A phenylalanine in a loop, next to an isoleucine and a proline, marks this binding site on a NUDIX hydrolase from Clostridia.

Target sequence: MEYIDLYGADRQPLGQTILRGQPLPPDTYRLVVHVCLFNTQGEMLIQQRHTHKSIFPDLWDLSAGGQVSHGETSSVAAMRETAEELGLHLPIADMRPKLTIHFEDGFDDIYLLSTDITINDLRLQQEEVHAVRFADENTILQMIQEGRFIPYHEAYIRLLFTMRTKTGSFIR

Starting minibinder, 80 residues: SLKELVKEFIKEIEGFGDQLENMAKQLLHALENPDDEDDDYASAIKIYIRFLIEKLEELIKKGGKVPEEFKEKFKKELEK

The two are predicted to dock like this:
């Protein structure tokens, strides 16, 4: 039984919790995290969802992600999900997300990291992750068009790759 | 029902072997295996439906042989 914290539209904690998976009360929001890991060649580590998942089985997704649990901050959840799903222990807890995308049920915090990793550095969570690989931007966009990747907006994928090495919204 | 609509749609596109068929089968799988504990389940169902509609519109514009009547049927399901 896992619980999550509820947030208002201004992202202030409401002091309320609910059981994970339950419908959110009106005007309440949850936190979700995604992690995008890039190698030194600028390719993203992508993961394939397990075949037994009820939604998006076998589709490819970003490097790691999940819901923020009760009592966690966003960055701690991002570090935990990366460690659980990929076996990677990265210093995400001290970071701010590069992006936050609002969705109907909450806030999706996006962490971008460039690191010197290889497939051999990984220890996959067998129940959640079927396979991993590195892919460049064009490969991911092609997989989306083929229905093999979670159907993120193409502009969003391009933004993730652009921002992997940048801070802020304008050229410095 | 949405499940029966999707089953009929899959029959009409059988053999396409493309992303439309794949996503339709994934939607059917999700409908046959509901998961009350998956935070994204209801949202994912809508994403699947929107994808099918968008792909049908694309194929219709290209003059493809597709079962056009399903576009409006899926749109009605999305409104529910």
């Amino acid at each position: 039984m896992e619980y999550i914290d509820l947030y208002g539209a201004d992202r202030q904690p409401l002091g309320q919790t609910i059981l994970r998976g339950q419908p959110l009360p009106p005007d309440t929001y949850r936190l979700v995290v995604h992690v995008c890991l890039f190698n030194t060649q600028g390719e993203m580590l992508i993961q394939q969802r397990h075949t037994h998942k009820s939604i998006f089985p076998d589709l490819w997704d970003l490097s790691a992600g999940g819901q923020v649990s009760h009592g966690e901050t966003s960055s701690v959840a991002a570090m935990r999900e990366t460690a659980e799903e990929l076996g990677l222990h990265l210093p995400i807890a001290d970071m701010r997300p590069k992006l936050t995308i609002h969705f109907e049920d909450g806030f999706d915090d996006i962490y971008l990291l460039s690191t010197d990793i290889t497939i051999n550095d990984l220890r996959l969570q067998q129940e959640e992750v079927h396979a991993v690989r590195f892919a460049d931007e064009n490969t991911i966009l092609q997989m989306i068009q083929e229905g093999r990747f979670i159907p993120y907006h193409e502009a969003y994928i391009r933004l993730l790759f652009t921002m992997r090495t940048k801070t802020g919204s304008f050229i410095r | 029902s949405l499940k029966e609509l999707v089953k009929e749609f899959i029959k009409e596109i059988e053999g396409f072997g493309d992303q439309l068929e794949n996503m339709a089968k994934q939607l059917l799988h999700a409908l046959e295996n509901p998961d009350d504990e998956d935070d994204d389940y209801a949202s994912a169902i809508k994403i699947y439906i929107r994808f099918l509609i968008e792909k049908l519109e694309e194929l219709i514009k290209k003059g493809g042989k597709v079962p056009e009547e399903f576009k409006e049927k899926f749109k009605k399901e999305l409104e529910k």

All structures and changes in binding described here are computed, and none has been checked by experiment.

Initially, binder Ala44, Ile47 and Tyr48 in helix 3 rest against that phenylalanine, target Phe56. Binder helix 2 hydrogen-bonds to the target backbone, while binder Asp39 and Asp40 pair with target arginines. Each design modifies the template, meaning the best sequence so far.

## Design 1: positions 35 and 40

With p.Asp35His + p.Asp40Gln, predicted affinity is essentially unchanged, and the template stays. Binder position 40 trades its salt bridge to target Arg30 for a backbone hydrogen bond and packing against target Val32 and Gly66. The pose shifts, and gains may offset losses. Binder His35 finds no steady partner.

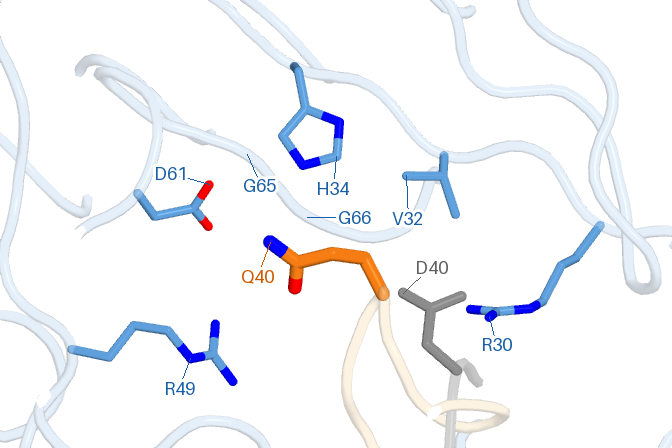
Substitution p.Asp40Gln near target Arg30, Val32 and Gly66, with the old side chain gray, the new orange and target residues blue. These views use one predicted model apiece and draw its polar contacts as dashes; the text follows the consensus of the predictions, so the two can differ.

## Design 2: positions 19 and 57

The pair p.Gln19Phe + p.Glu57Lys is predicted to be harmless but no improvement, and is not kept. In helix 2, a hydrogen bond to the backbone of target Gln145 gives way to a ring lying along target Gln145 through Gly147, apparently an even exchange. Binder position 57 stays outside the interface.

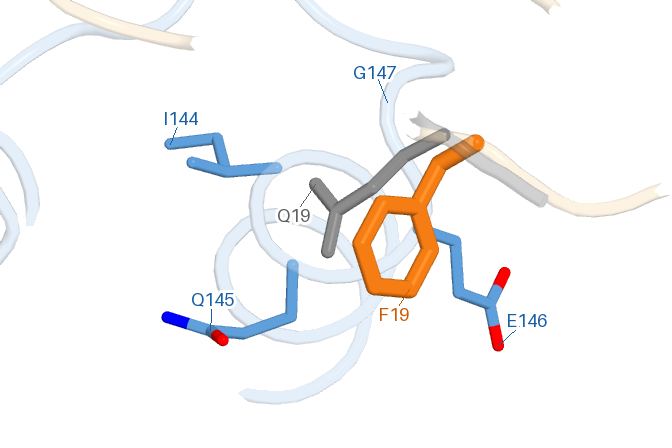
Substitution p.Gln19Phe beside target Ile144 through Gly147.

## Design 3: positions 40 and 48

With p.Asp40Glu + p.Tyr48Leu, predicted affinity increases, and this becomes the template. The longer binder Glu40 replaces the salt bridge to target Arg30 with a backbone hydrogen bond and reaches target Val32 and Gly66, despite the like charge of target Asp61 nearby. Binder Leu48 still contacts target Phe56, without tyrosine's hydrogen bond. The pose shifts, adding helix 2 contacts with target Glu146. Neither substitution can be credited alone.

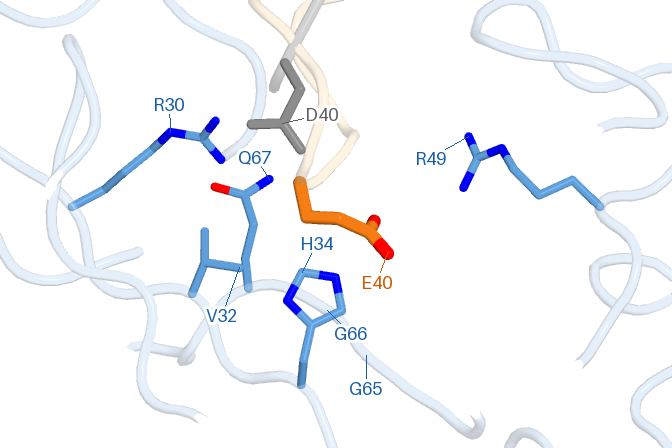
Substitution p.Asp40Glu among target Arg30, Val32, Arg49 and Gly66.

## Design 4: positions 40 and 48

The calculation strongly disfavors p.Glu40Val + p.Leu48Phe. The binder can no longer be placed reliably, so new contacts are unknown. Valine lacks the reach and charge that glutamate has near target Arg30, and phenylalanine adds bulk beside target Phe56; either could matter.

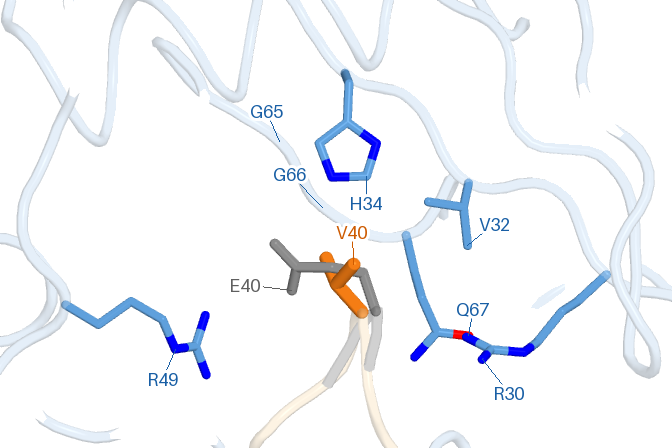
Substitution p.Glu40Val with target Arg30, Val32 and Arg49.

## Design 5: positions 26 and 40

Predicted affinity decreases sharply with p.Gln26Tyr + p.Glu40Lys, and no trustworthy pose emerges. In the template, binder Gln26 hydrogen-bonds to the backbone of target Pro57, which a bulky tyrosine may be unable to do. Lysine reverses the charge near target Arg30, plausibly causing repulsion.

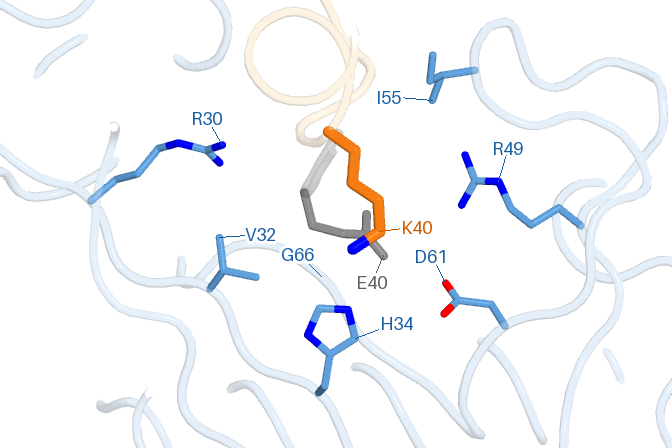
Substitution p.Glu40Lys near target Arg30, Arg49 and Asp61.

## Design 6: positions 38 and 59

The design p.Asp38Tyr + p.Leu59Gln underperforms in silico. Binder loop position 38 exchanges a salt bridge with target Arg20 for contact with target Gly21 and Pro23, and neighboring Asp39 loses its bridges to target Arg49 and Lys53. Binder position 59 has no stable contact either way, so lost charge pairing is a likely cause.

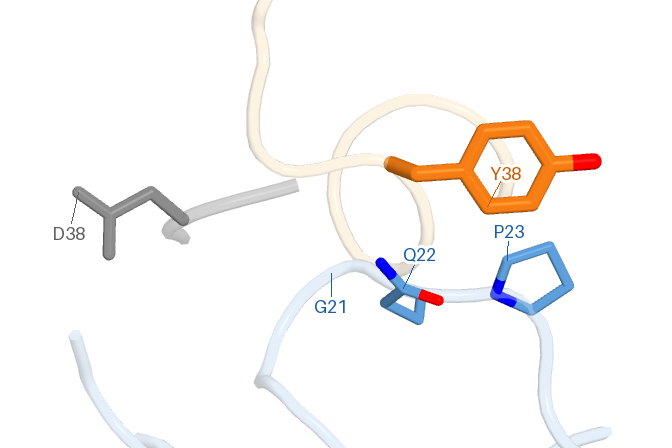
Substitution p.Asp38Tyr beside target Gly21, Gln22 and Pro23.

## Design 7: positions 19 and 37

Together, p.Gln19Lys + p.Glu37Phe are predicted to be very harmful, leaving the binding mode uncertain. Template Gln19 hydrogen-bonds to the backbone of target Ile144, while Glu37 in the binder loop only grazes the target. These contacts do not explain so large a loss.

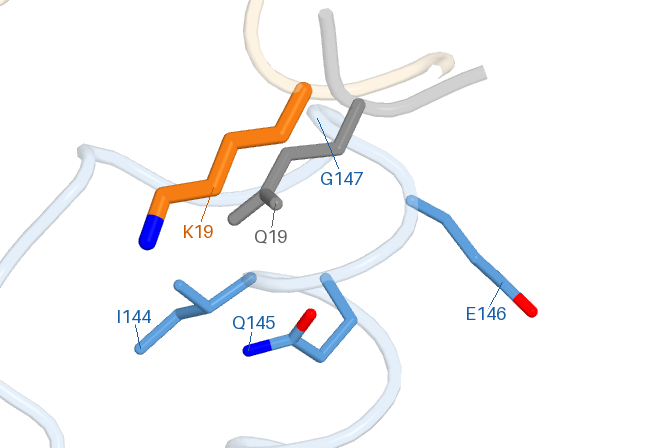
Substitution p.Gln19Lys next to target Ile144 and Gln145.

## Design 8: positions 35 and 55

With p.Asp35Val + p.Lys55Leu, predicted affinity decreases. Binder Val35 touches target Ile55 as aspartate does, and binder position 55 loses only a marginal contact. The cost may be indirect, since binder Asp38 loses its salt bridge to target Arg20, and binder Asp39 its hydrogen bond to target Arg30.

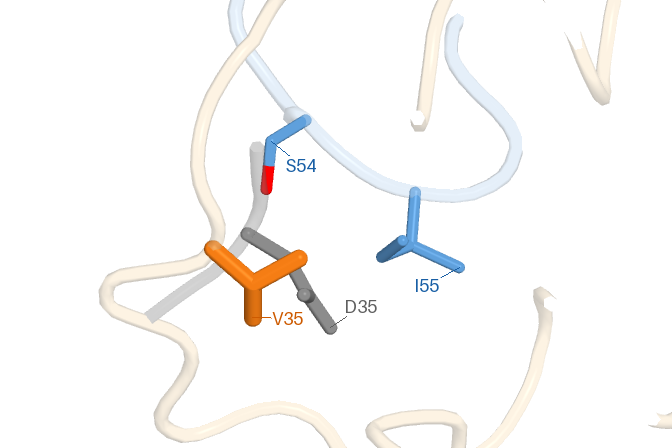
Substitution p.Asp35Val by target Ser54 and Ile55.

## Design 9: positions 18 and 48

The combination p.Asp18Gln + p.Leu48Met is disfavored by the calculation. Binder Met48 still meets target Phe56, but binder position 18 lets go of target Glu146. The pose shifts and helix 2 loses hydrogen bonds to the backbone of target Ile144 and Glu146, which may outweigh contacts gained elsewhere.

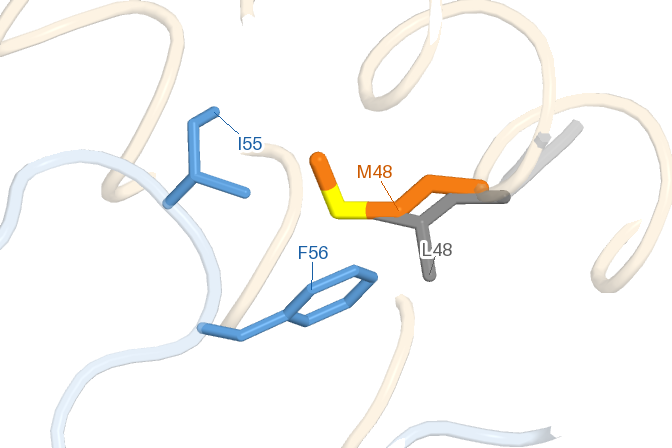
Substitution p.Leu48Met with target Ile55 and Phe56.

## Design 10: positions 22 and 44

In silico, p.Asn22Leu + p.Ala44Val underperforms badly. Leucine's side chain cannot replace the hydrogen bond from binder Asn22 to the backbone of target Glu146. Binder Val44 contacts target Ile55 as well as Phe56, but the pose moves and binder Met23 leaves target Leu59 and Gly147. The missing amide, the added bulk or both may be responsible.

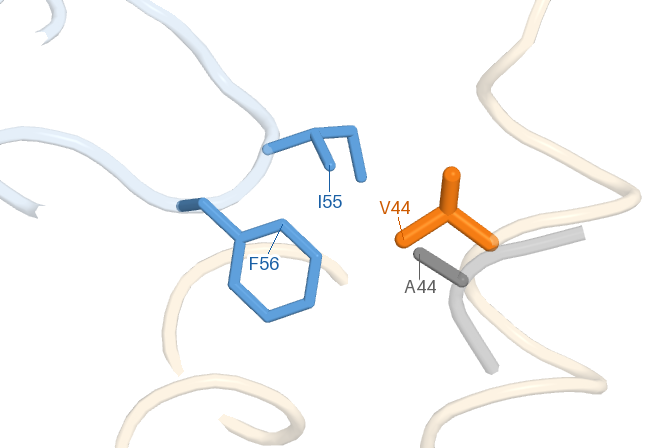
Substitution p.Ala44Val beside target Ile55 and Phe56.

## Design 11: positions 40 and 48

For p.Glu40Pro + p.Leu48Tyr, predicted affinity decreases steeply, and the complex cannot be modelled with confidence. Proline removes the carboxylate and backbone NH near target Arg30 and may alter the start of helix 3. Tyrosine at 48 is accommodated in the starting binder, which casts suspicion on proline without isolating it.

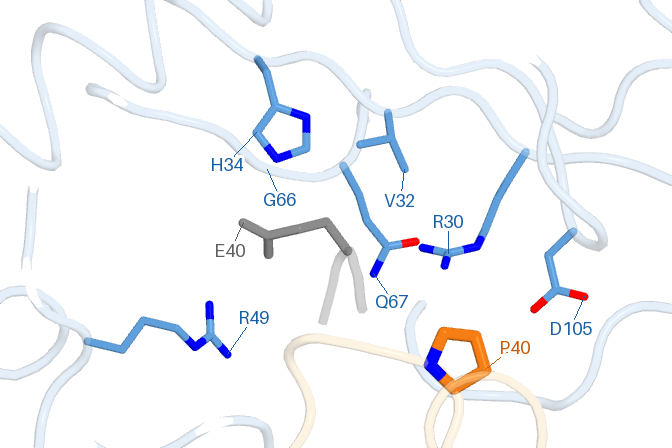
Substitution p.Glu40Pro, overlaid on the template's pose, near target Arg30, Val32 and Arg49.

## Design 12: positions 18 and 36

The pair p.Asp18Pro + p.Asp36Glu is predicted to be helpful and enters the template. Binder Pro18 keeps the contact with target Glu146, while binder Glu36 has no lasting partner. In the shifted pose, binder Asp39 takes over the salt bridge to target Arg20 from binder Asp38 and releases target Arg49. The contacts offer no clear reason for the gain.

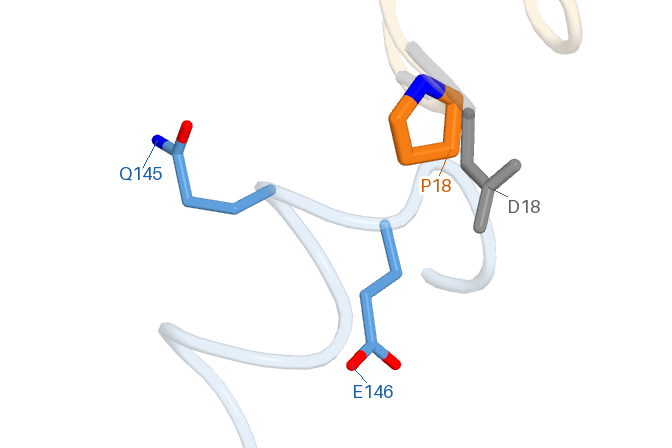
Substitution p.Asp18Pro next to target Gln145 and Glu146.

## Design 13: positions 40 and 48

The substitutions p.Glu40Asp + p.Leu48Ile are strongly disfavored by the calculation. Binder Asp40 forms a salt bridge with target Arg30, which template Glu40 now only brushes, and binder Ile48 still touches target Phe56. Contacts alone do not account for the drop; side-chain length or branching may matter.

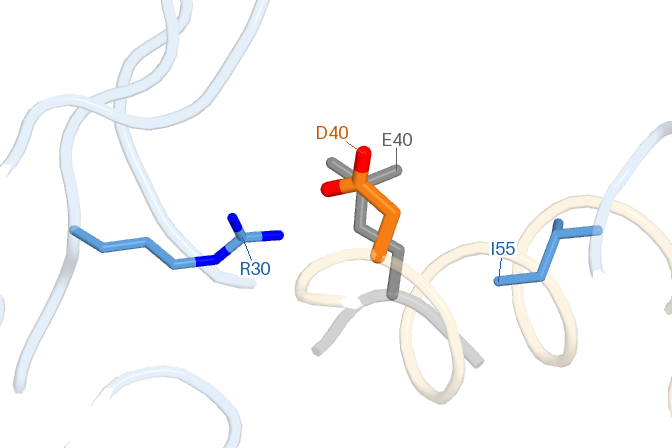
Substitution p.Glu40Asp with target Arg30 and Ile55.

## Design 14: positions 19 and 39

With p.Gln19Tyr + p.Asp39Glu, predicted affinity holds about level, and the template stands. Binder Tyr19 extends its contact from target Gln145 to Ile144 and Pro151. Binder Glu39 adds a hydrogen bond to target Gln67 and preserves the salt bridge to target Arg20, perhaps explaining the tolerance.

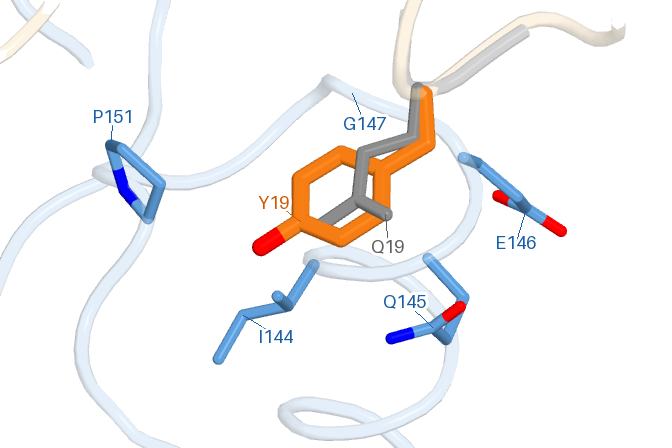
Substitution p.Gln19Tyr near target Ile144, Gln145 and Pro151.

## Design 15: positions 39 and 51

The design p.Asp39Ser + p.Phe51Met is predicted to be severely harmful and yields no dependable pose. Serine lacks the charge that pairs with target Arg20, and methionine lacks the flat ring that rests on target Pro151. Either loss could undermine the interface.

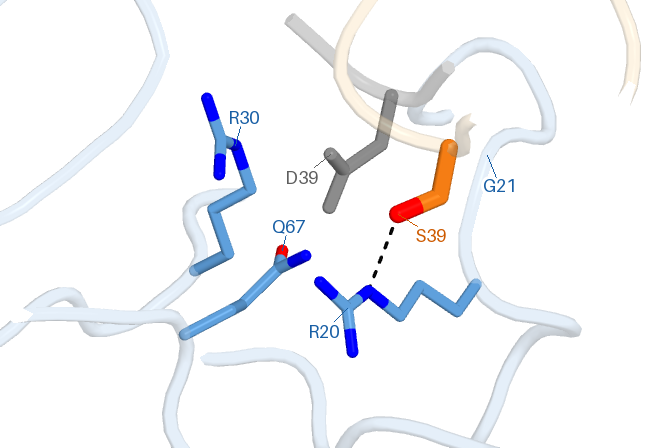
Substitution p.Asp39Ser among target Arg20, Gly21, Arg30 and Gln67.

## Design 16: positions 44 and 45

The pair p.Ala44Gly + p.Ile45Val is favored by the calculation and is kept. Binder Gly44 only skims target Ile55 and Phe56, where alanine sits in contact, and binder Val45 comes just within reach of target Ile55. Smaller side chains may let helix 3 settle differently: binder Ile47 regains target Phe56, and binder Glu40 pairs with target Arg49, although binder Tyr41 leaves target Ile55.

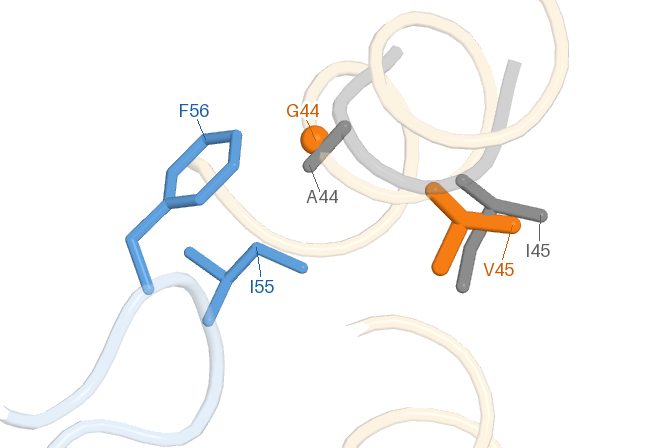
Substitutions p.Ala44Gly + p.Ile45Val beside target Ile55 and Phe56.

## What the target wants

Design 16 is the best overall, with predicted affinity far above that of the start. It carries p.Asp18Pro + p.Asp36Glu + p.Asp40Glu + p.Ala44Gly + p.Ile45Val + p.Tyr48Leu.

Final sequence: SLKELVKEFIKEIEGFGPQLENMAKQLLHALENPDEEDDEYASGVKILIRFLIEKLEELIKKGGKVPEEFKEKFKKELEK

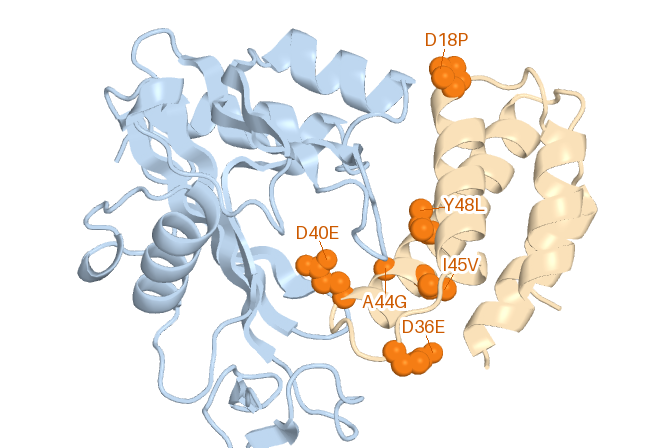
The final complex, with the target pale blue, the binder pale orange and side chains that differ from the start as orange spheres.

The predictions favor hydrophobic binder residues Ile47 and Leu48 on target Phe56, a small residue at binder position 44, and binder Met23 and Phe51 against target Pro151. The amides of binder Asn22 and Gln26 hydrogen-bond to the target backbone, while binder position 19 accepts glutamine or an aromatic ring. Complementary charges complete the confidently modelled interface: an acid at binder position 39 for target Arg20, binder Glu40 for target Arg49, and binder Arg50 for target Glu104.

Because substitutions come in pairs, individual warnings are tentative. The predictions argue against removing the binder's acids at 38 or 39, replacing its amides at 22 or 26, putting lysine at 19, placing valine, lysine or proline at 40, or exchanging Leu48 even for a similar hydrophobic residue.